# Mutations in a minibinder against a MoaF-like domain protein

Target, a MoaF-like domain-containing protein from Cytophagales: MKLLSIVAMLLTTATALAQTPANSSAVQNKVWHYSLSGYEVDMTYLSDTTLRWQDKTRDETDPCKTHRLSDHTLLVGWYESDKTFVSLYSDFATGEAYCHVFRPDGKIIPMKGTLVPKK

Starting minibinder, 67 residues: MTEEEKYRAKQHKNTAAALKKYGIDDMDELLKYLFKKYNGDAGLVFEYFDVFEDALEEYLAEKAAAA

In silico complex, binder last:
């Protein structure tokens, strides 16, 4: 009984130590509304490696890569299903956001604006 | 001329006219205008971004030459 309890506790501890979350609980699994140069999009950060984005006509869940730059800033990159690459900088303390959208044809669309929590 | 080429030429012409009419002289203002015009259809705005960017660059060059 005690040895099984110790092993379970060690496994739980090892699992916790193996986690390297880039997203805080204040950010993850909440919906954030972005306004970027007139583009309106909702972002949900499901994990460090998965996000959902939804605009007026599209709704997509994609694999992503996340860098936590500080307690309140993230840099996230992902490919959309059409091979567009997005690099999105978010400051959750100031509500500032900057984005580069890389089109498959080689064009780069620079966008900037704000983010706010959505209900 | 293909239908796609006709559409691109039309969008270039319409954008050039709007830039002059509203005095849009930077990318951020152009994008705001386009997203409003196309009712938030980002797929459309991004698909034809080369056309819109070309129109802005030509307008800025025209303004610089007139100064």
């Amino acid at each position: 009984m005690k040895l099984l309890s110790i092993v379970a506790m060690l496994l739980t501890t090892a699992t916790a130590l193996a986690q390297t979350p880039a997203n805080s609980s204040a950010v993850q699994n909440k919906v954030w509304h972005y306004s970027l140069s007139g583009y309106e999009v909702d972002m949900t950060y499901l994990s460090d490696t998965t996000l959902r984005w939804q605009d007026k006509t599209r709704d997509e869940t994609d694999p992503c890569k996340t860098h936590r730059l500080s307690d309140h800033t993230l840099l996230v990159g992902w490919y959309e299903s059409d091979k567009t690459f997005v690099s999105l900088y978010s400051d959750f303390a100031t509500g500032e956001a900057y984005c580069h959208v890389f089109r498959p044809d080689g064009k780069i669309i620079p966008m900037k604006g704000t983010l706010v929590p959505k209900k | 001329m293909t239908e796609e080429e006709k559409y691109r030429a039309k969008q270039h012409k319409n954008t050039a006219a709007a830039l002059k009419k509203y005095g849009i002289d930077d990318m951020d203002e152009l994008l705001k205008y386009l997203f409003k015009k196309y009712n938030g259809d980002a797929g459309l705005v991004f698909e034809y971004f080369d056309v819109f960017e070309d129109a802005l660059e030509e307008y800025l060059a025209e303004k610089a030459a007139a100064a």

The site on the target combines strand residues, including Tyr39, Arg103 and Lys107 through Lys112, with loops at Ser37–Gly38, Asp55–Arg58 and Asp105. The binder meets it with helix 2, helix 3 and the loop between them. All structures and effects described here come from computational prediction, not from measurement.

## Helix 2 and its neighbors

The first mutant changes aspartate 28 to histidine, lysine 32 to valine and phenylalanine 35 to aspartate, all in helix 2. Predicted binding is greatly reduced. Originally, binder Asp28 and the Lys32 backbone hydrogen-bond to target Ser37, while Phe35 lies against target Gly38, Tyr39 and Met111. The mutant cannot be placed reliably, but a carboxylate plausibly suits that largely nonpolar patch poorly.

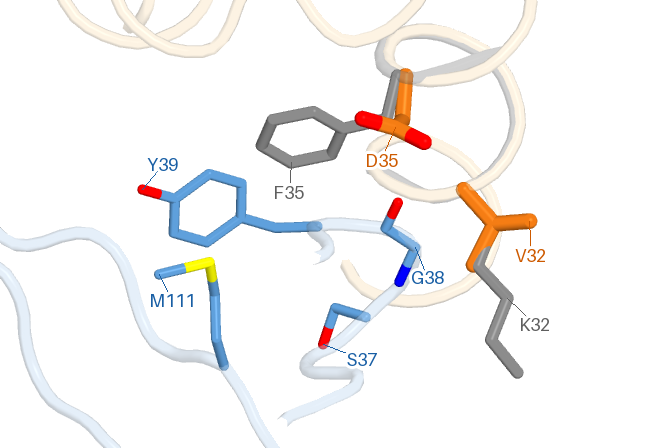
Phenylalanine 35 to aspartate and lysine 32 to valine on the earlier pose, with old side chains gray, new ones orange, and target Ser37, Gly38, Tyr39 and Met111 blue. Dashes in these pictures mark polar contacts in a single prediction; some don't hold up in repeat predictions, and the text doesn't count them.

Changing aspartate 28 to leucine, with glycine 43 to glutamate and aspartate 50 to glutamine in helix 3, is computed to be highly unfavorable. Leucine cannot reproduce the side-chain hydrogen bond to target Ser37, and glutamate adds bulk where glycine only grazes target Arg58. No dependable complex emerges, so these explanations are tentative.

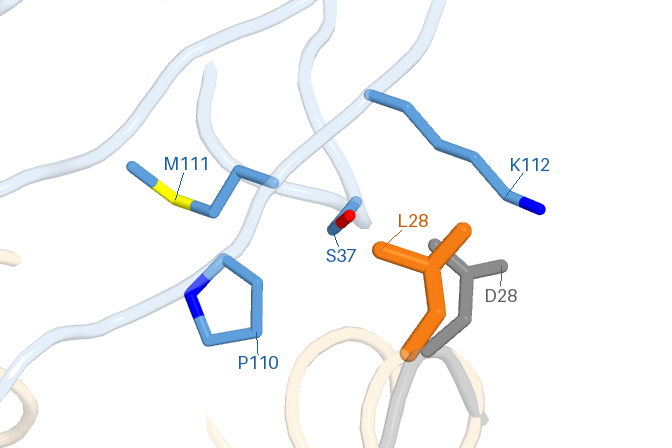
Aspartate 28 to leucine on the earlier pose, near target Ser37, Pro110, Met111 and Lys112.

Next come lysine 32 to leucine, asparagine 39 to glutamine in the loop, and phenylalanine 49 to tryptophan in helix 3. Predicted binding is sharply reduced. The original residues contact target Ser37, Lys56, and the Lys107–Ile109 pair, respectively. With separate parts of the interface altered and the new arrangement uncertain, no single mutation can be blamed.

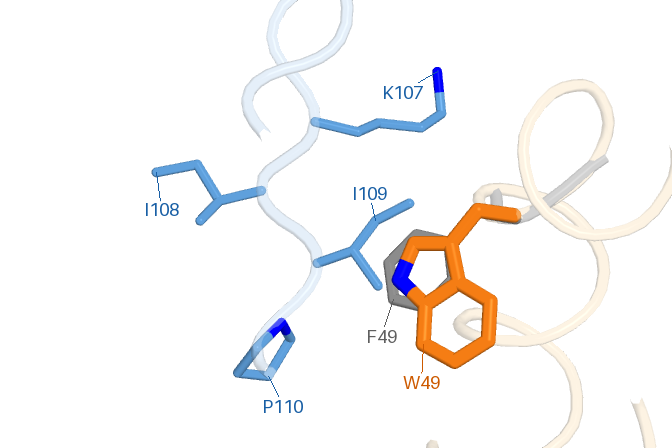
Phenylalanine 49 to tryptophan on the earlier pose, beside target Lys107 through Pro110.

The combination of aspartate 28 to serine, leucine 31 to tyrosine and aspartate 50 to tyrosine is computed to be very unfavorable. In the starting design, Leu31 of helix 2 fits against target Ser37 and Ile109, and Asp50 rests on target Lys107. The mutant's position is unresolved; two added rings may crowd these contacts, and serine may be too short to reach Ser37.

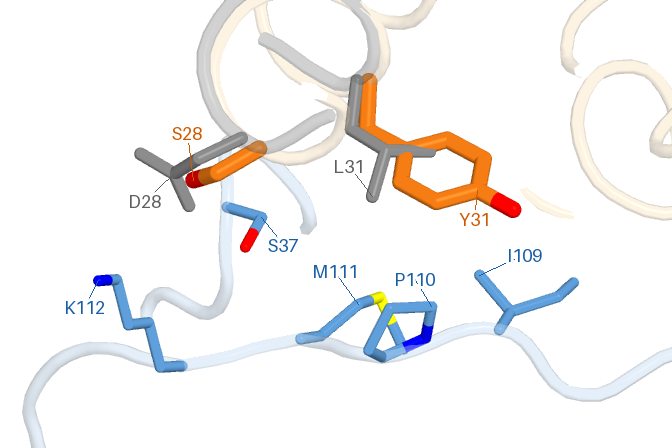
Leucine 31 to tyrosine and aspartate 28 to serine on the earlier pose, with target Ser37 and Ile109 through Lys112.

With phenylalanine 35 to isoleucine, aspartate 41 to asparagine and phenylalanine 49 to proline, predicted binding is greatly reduced, and no reliable complex is obtained. Loop residue Asp41 only brushes target Thr57, so the lost aromatic rings are likelier causes. Proline also lacks the amide hydrogen that helices use and could distort helix 3. The starting design remains the best so far.

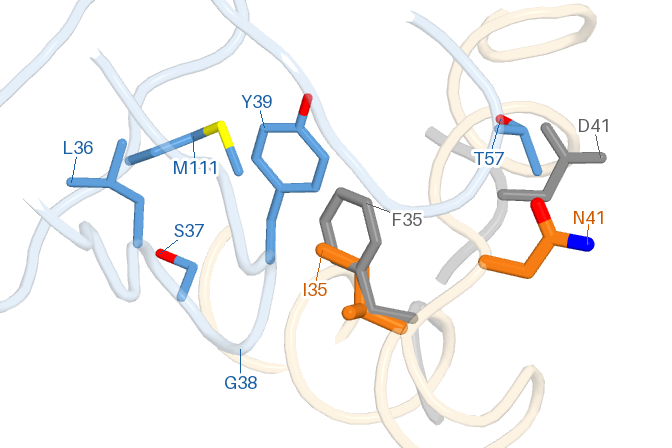
Phenylalanine 35 to isoleucine and aspartate 41 to asparagine, with target Gly38, Tyr39, Thr57 and Met111.

## Helix 3 and the surface around target Tyr39

Within helix 3, changing glycine 43 to alanine, glutamate 47 to lysine and glutamate 57 to aspartate is computed to be favorable, and all three are carried forward. The new methyl group of Ala43 rests on target Arg58, and alanine generally stabilizes helices better than glycine. Position 47 gives up its salt bridge to target Arg103, while position 57 has no lasting contact before or after. The contacts alone do not establish where the gain arises.

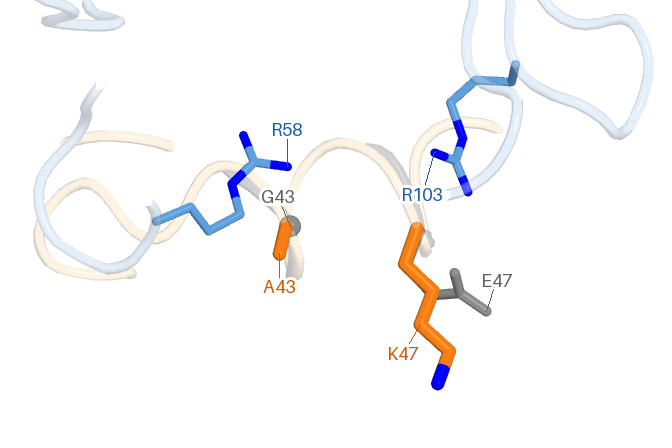
Glycine 43 to alanine and glutamate 47 to lysine, beside target Arg58 and Arg103.

On this background, a mutant changes aspartate 41 to glutamate, alanine 42 to isoleucine and phenylalanine 46 to leucine. Predicted binding is strongly reduced. Binder Phe46, in helix 3, spans target Tyr39, Val101, Arg103, Ile109 and Met111, whereas leucine misses Tyr39 and Met111. Binder Ile42 touches both, but apparently cannot stand in for the ring. Ala43 also loses target Arg58, and position 41 remains peripheral.

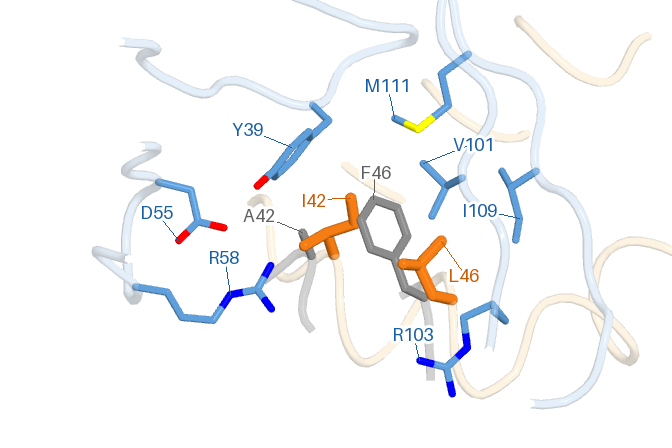
Phenylalanine 46 to leucine and alanine 42 to isoleucine, among target Tyr39, Val101, Arg103, Ile109 and Met111.

Mutating methionine 27 to isoleucine, phenylalanine 35 to isoleucine and phenylalanine 46 to leucine is computed to be highly unfavorable. Ile27 in helix 2 scarcely reaches target Pro110, which methionine covers, although Ile35 retains target Gly38 and Tyr39. Leu46 loses its packing against target Tyr39, Arg103 and Met111, and the backbone bond from binder Lys32 to target Ser37 disappears. The branched side chains seem to cover this surface less well.

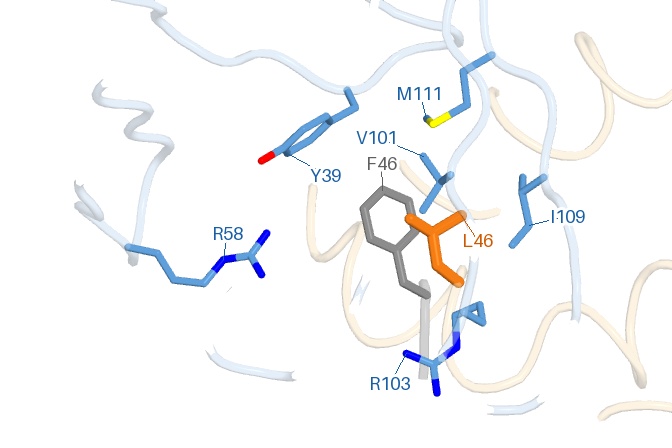
Phenylalanine 46 to leucine, with target Tyr39, Val101, Arg103, Ile109 and Met111.

After lysine 32 to arginine, phenylalanine 35 to valine and lysine 47 to asparagine, predicted binding is much reduced. Arg32 still touches target Ser37 but lacks the backbone hydrogen bond, and a new bond from Asn47 to target Arg103 does not compensate. Val35 keeps the same neighbors, yet the unmutated binder Phe46 loses target Tyr39. Both Leu46 mutants also lack that contact, which suggests that it matters.

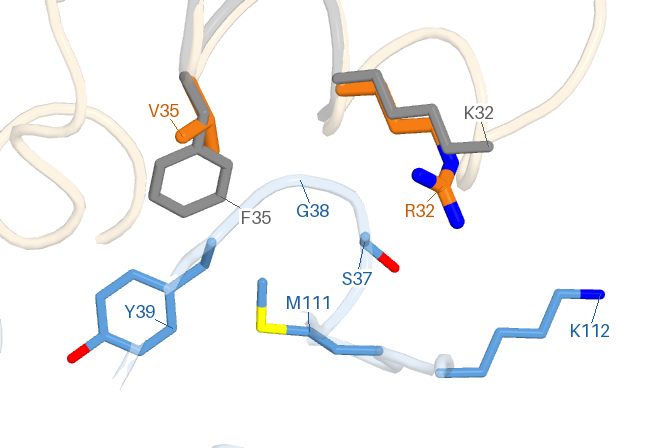
Phenylalanine 35 to valine and lysine 32 to arginine, near target Ser37, Gly38, Tyr39 and Met111.

## The helix faces toward target Ile109 and Arg58

Together, leucine 31 to serine, alanine 43 to isoleucine and aspartate 50 to arginine are computed to be very unfavorable. Binder Asp50 lies near the like-charged target Asp105, but arginine could simply exchange that repulsion for one with target Lys107. Small, polar serine would also forfeit leucine's nonpolar contact with target Ile109. Both are inferences, since the mutant has no trustworthy placement.

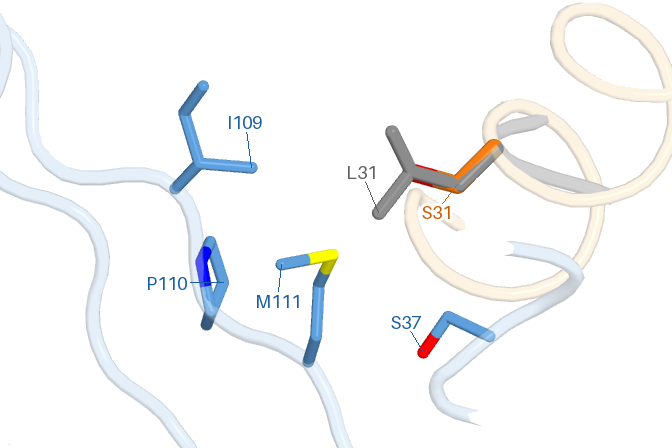
Leucine 31 to serine on the earlier pose, facing target Ser37, Ile109, Pro110 and Met111.

Another mutant carries leucine 31 to isoleucine, alanine 43 to proline and glutamate 53 to arginine. Predicted binding is severely reduced, leaving the complex poorly defined. Arginine reverses the charge that pairs Glu53 of helix 3 with target Lys107. Proline may disturb that helix near target Arg58, and isoleucine, though still nonpolar, branches closer to the backbone than leucine.

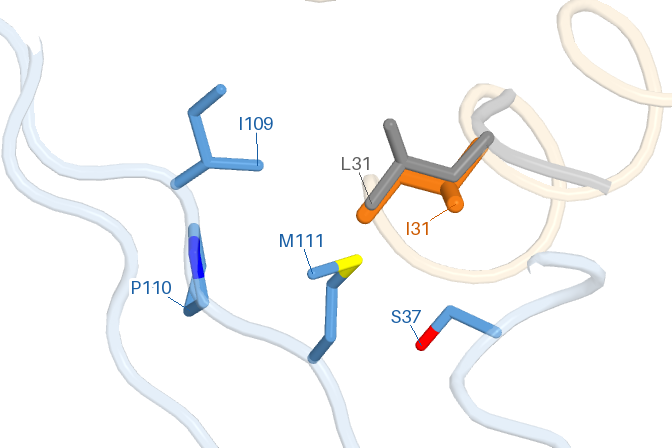
Leucine 31 to isoleucine on the earlier pose, with target Ser37, Ile109, Pro110 and Met111.

Changing tyrosine 7 to phenylalanine, glycine 23 to glutamate and alanine 43 to glycine leaves predicted binding essentially unchanged, and the mutations are not kept. Positions 7 and 23, in helix 1 and the following loop, make no persistent target contact. Gly43 gives up most of the contact with target Arg58, and binder Phe46 no longer leans on target Arg103. Unless the other mutations compensate, neither contact contributes much.

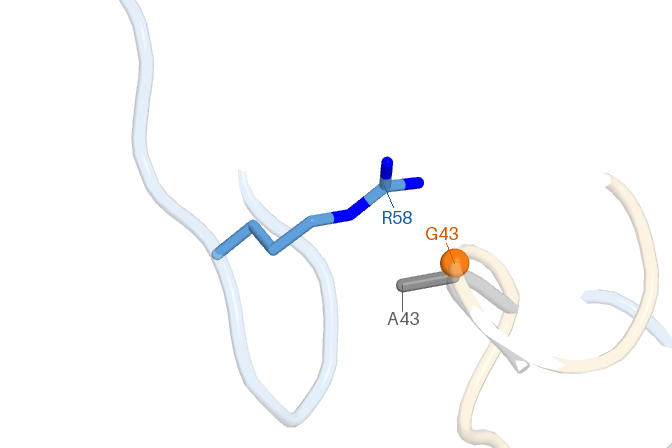
Alanine 43 to glycine, next to target Arg58.

## The connecting loop and the interface rim

With glutamine 11 to alanine, tyrosine 33 to tryptophan and asparagine 39 to aspartate, predicted binding is improved, giving a new best design so far. In the binder loop, Asn39 hydrogen-bonds to target Lys56, whereas Asp39 forms both a salt bridge and a backbone hydrogen bond with it. Adding a complementary charge at nearly the same size is a plausible source of the gain. Positions 11 and 33, in helices 1 and 2, lack steady contacts but could act indirectly.

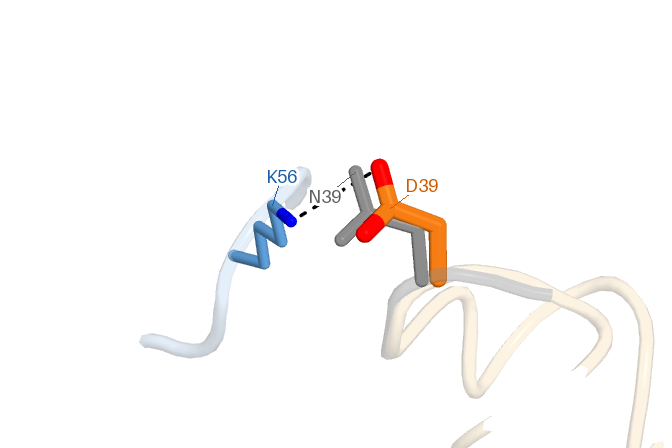
Asparagine 39 to aspartate, beside target Lys56.

The set of methionine 27 to valine, alanine 42 to glycine and phenylalanine 49 to tryptophan is computed to be favorable and is carried forward. Val27 retains target Pro110, and Trp49 offers a broader ring to target Ile109 and Lys107. Gly42 only skims target Tyr39, which alanine packs against. Binder Phe35 gains target Met111 while Phe46 loses target Val101, suggesting a small resettling. Trp49 also occurs in an earlier, very unfavorable mutant, so it does not guarantee a gain.

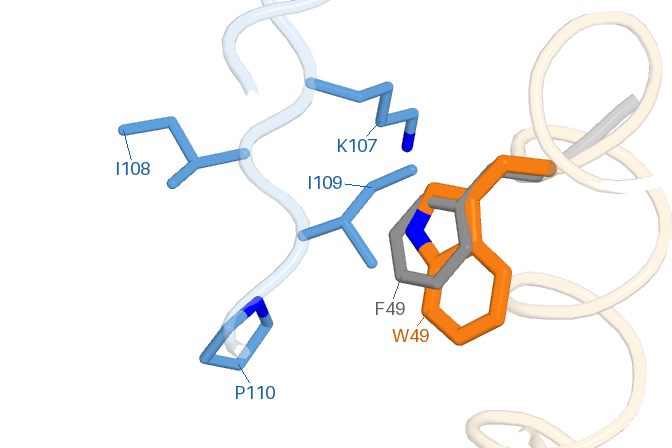
Phenylalanine 49 to tryptophan, alongside target Lys107, Ile108, Ile109 and Pro110.

Along helix 3, the next mutant changes lysine 47 to aspartate, glutamate 53 to isoleucine and aspartate 54 to threonine. Predicted binding is greatly reduced. Beforehand, Lys47 and Asp54 make only glancing contact with target Arg103 and Lys107, respectively, while Glu53 forms a salt bridge with Lys107. The new contacts are uncertain, but removing two acids near that lysine is a reasonable explanation.

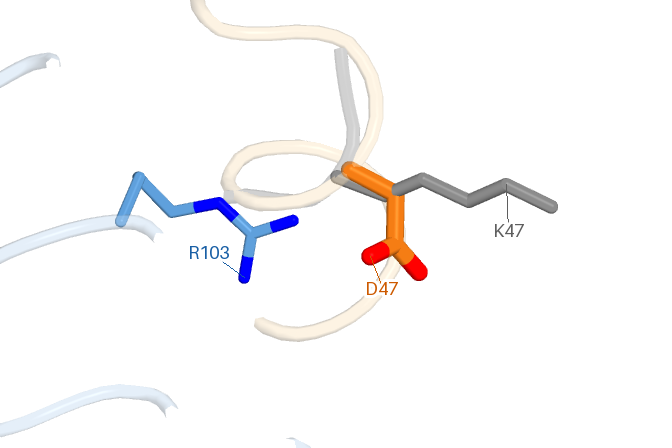
Lysine 47 to aspartate on the earlier pose, near target Arg103.

## The patch around target Met111

Changing valine 27 to tyrosine, aspartate 28 to glutamate and phenylalanine 35 to glutamine is computed to be strongly unfavorable, with no clear binding arrangement. Glutamine puts a polar amide in place of the ring that covers target Gly38, Tyr39 and Met111. The larger residues at binder positions 27 and 28 may also fit poorly against target Pro110 and Ser37.

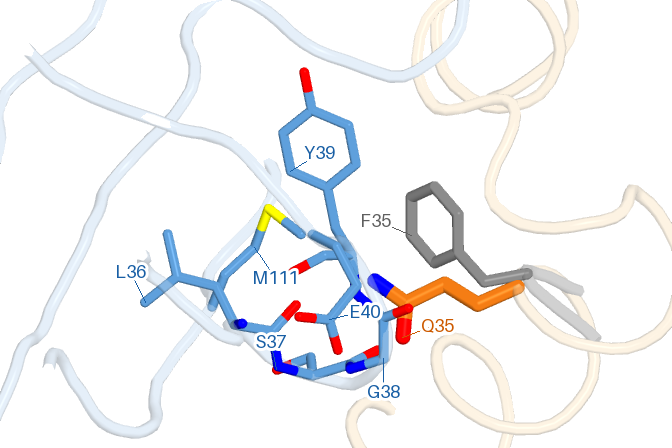
Phenylalanine 35 to glutamine on the earlier pose, with target Leu36 through Glu40 and Met111.

For leucine 31 to methionine, phenylalanine 35 to glutamine and phenylalanine 46 to methionine, predicted binding is sharply reduced. Between them, the original side chains cover target Tyr39, Ile109 and Met111 from both helices. Flexible replacements probably match this surface less well, although the modelled complex is too uncertain to show how.

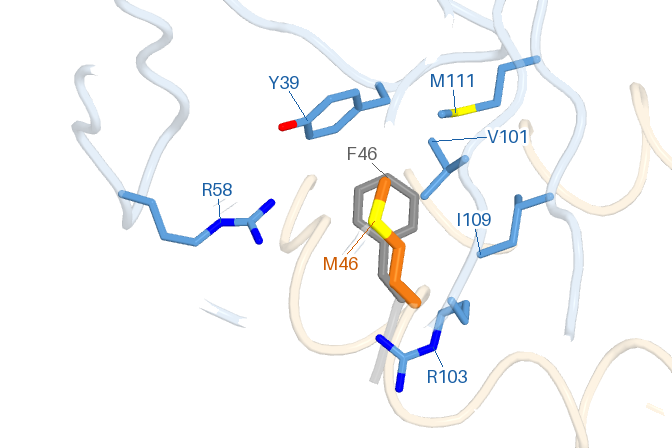
Phenylalanine 46 to methionine, among target Tyr39, Arg103, Ile109 and Met111.

## The interface as a whole

The best design overall carries Ala11, Val27, Trp33, Asp39, Gly42, Ala43, Lys47, Trp49 and Asp57. Its predicted binding is greatly improved over the start, and its interface is modelled with confidence.

Final sequence: MTEEEKYRAKAHKNTAAALKKYGIDDVDELLKWLFKKYDGDGALVFKYWDVFEDALDEYLAEKAAAA

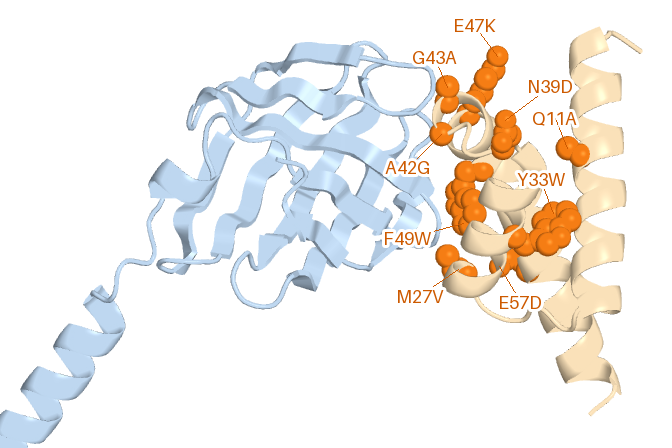
The final complex, with the target pale blue, the binder pale orange and side chains that differ from the start as orange spheres.

The predictions favor a nonpolar center made of binder Leu31, Phe35 and Phe46, covering target Tyr39, Ile109 and Met111. Every mutant that alters one of these is computed to be very unfavorable, even with a nonpolar replacement, although none is changed alone. Beside them, binder Asp28 and the Lys32 backbone hydrogen-bond to target Ser37.

At the rim, the favored design pairs acids with target lysines: Asp39 with Lys56, and Glu53 with Lys107. It also has an aromatic ring at position 49 over target Lys107 and Ile109, a modest nonpolar residue at 27 against target Pro110, and glycine or alanine at 42 and 43. A salt bridge from position 47 to target Arg103 appears dispensable.

The predictions argue against smaller or polar substitutes for the central phenylalanines, bulky residues at 42 and 43, proline in helix 3, and loss of the negative charge facing target Lys107.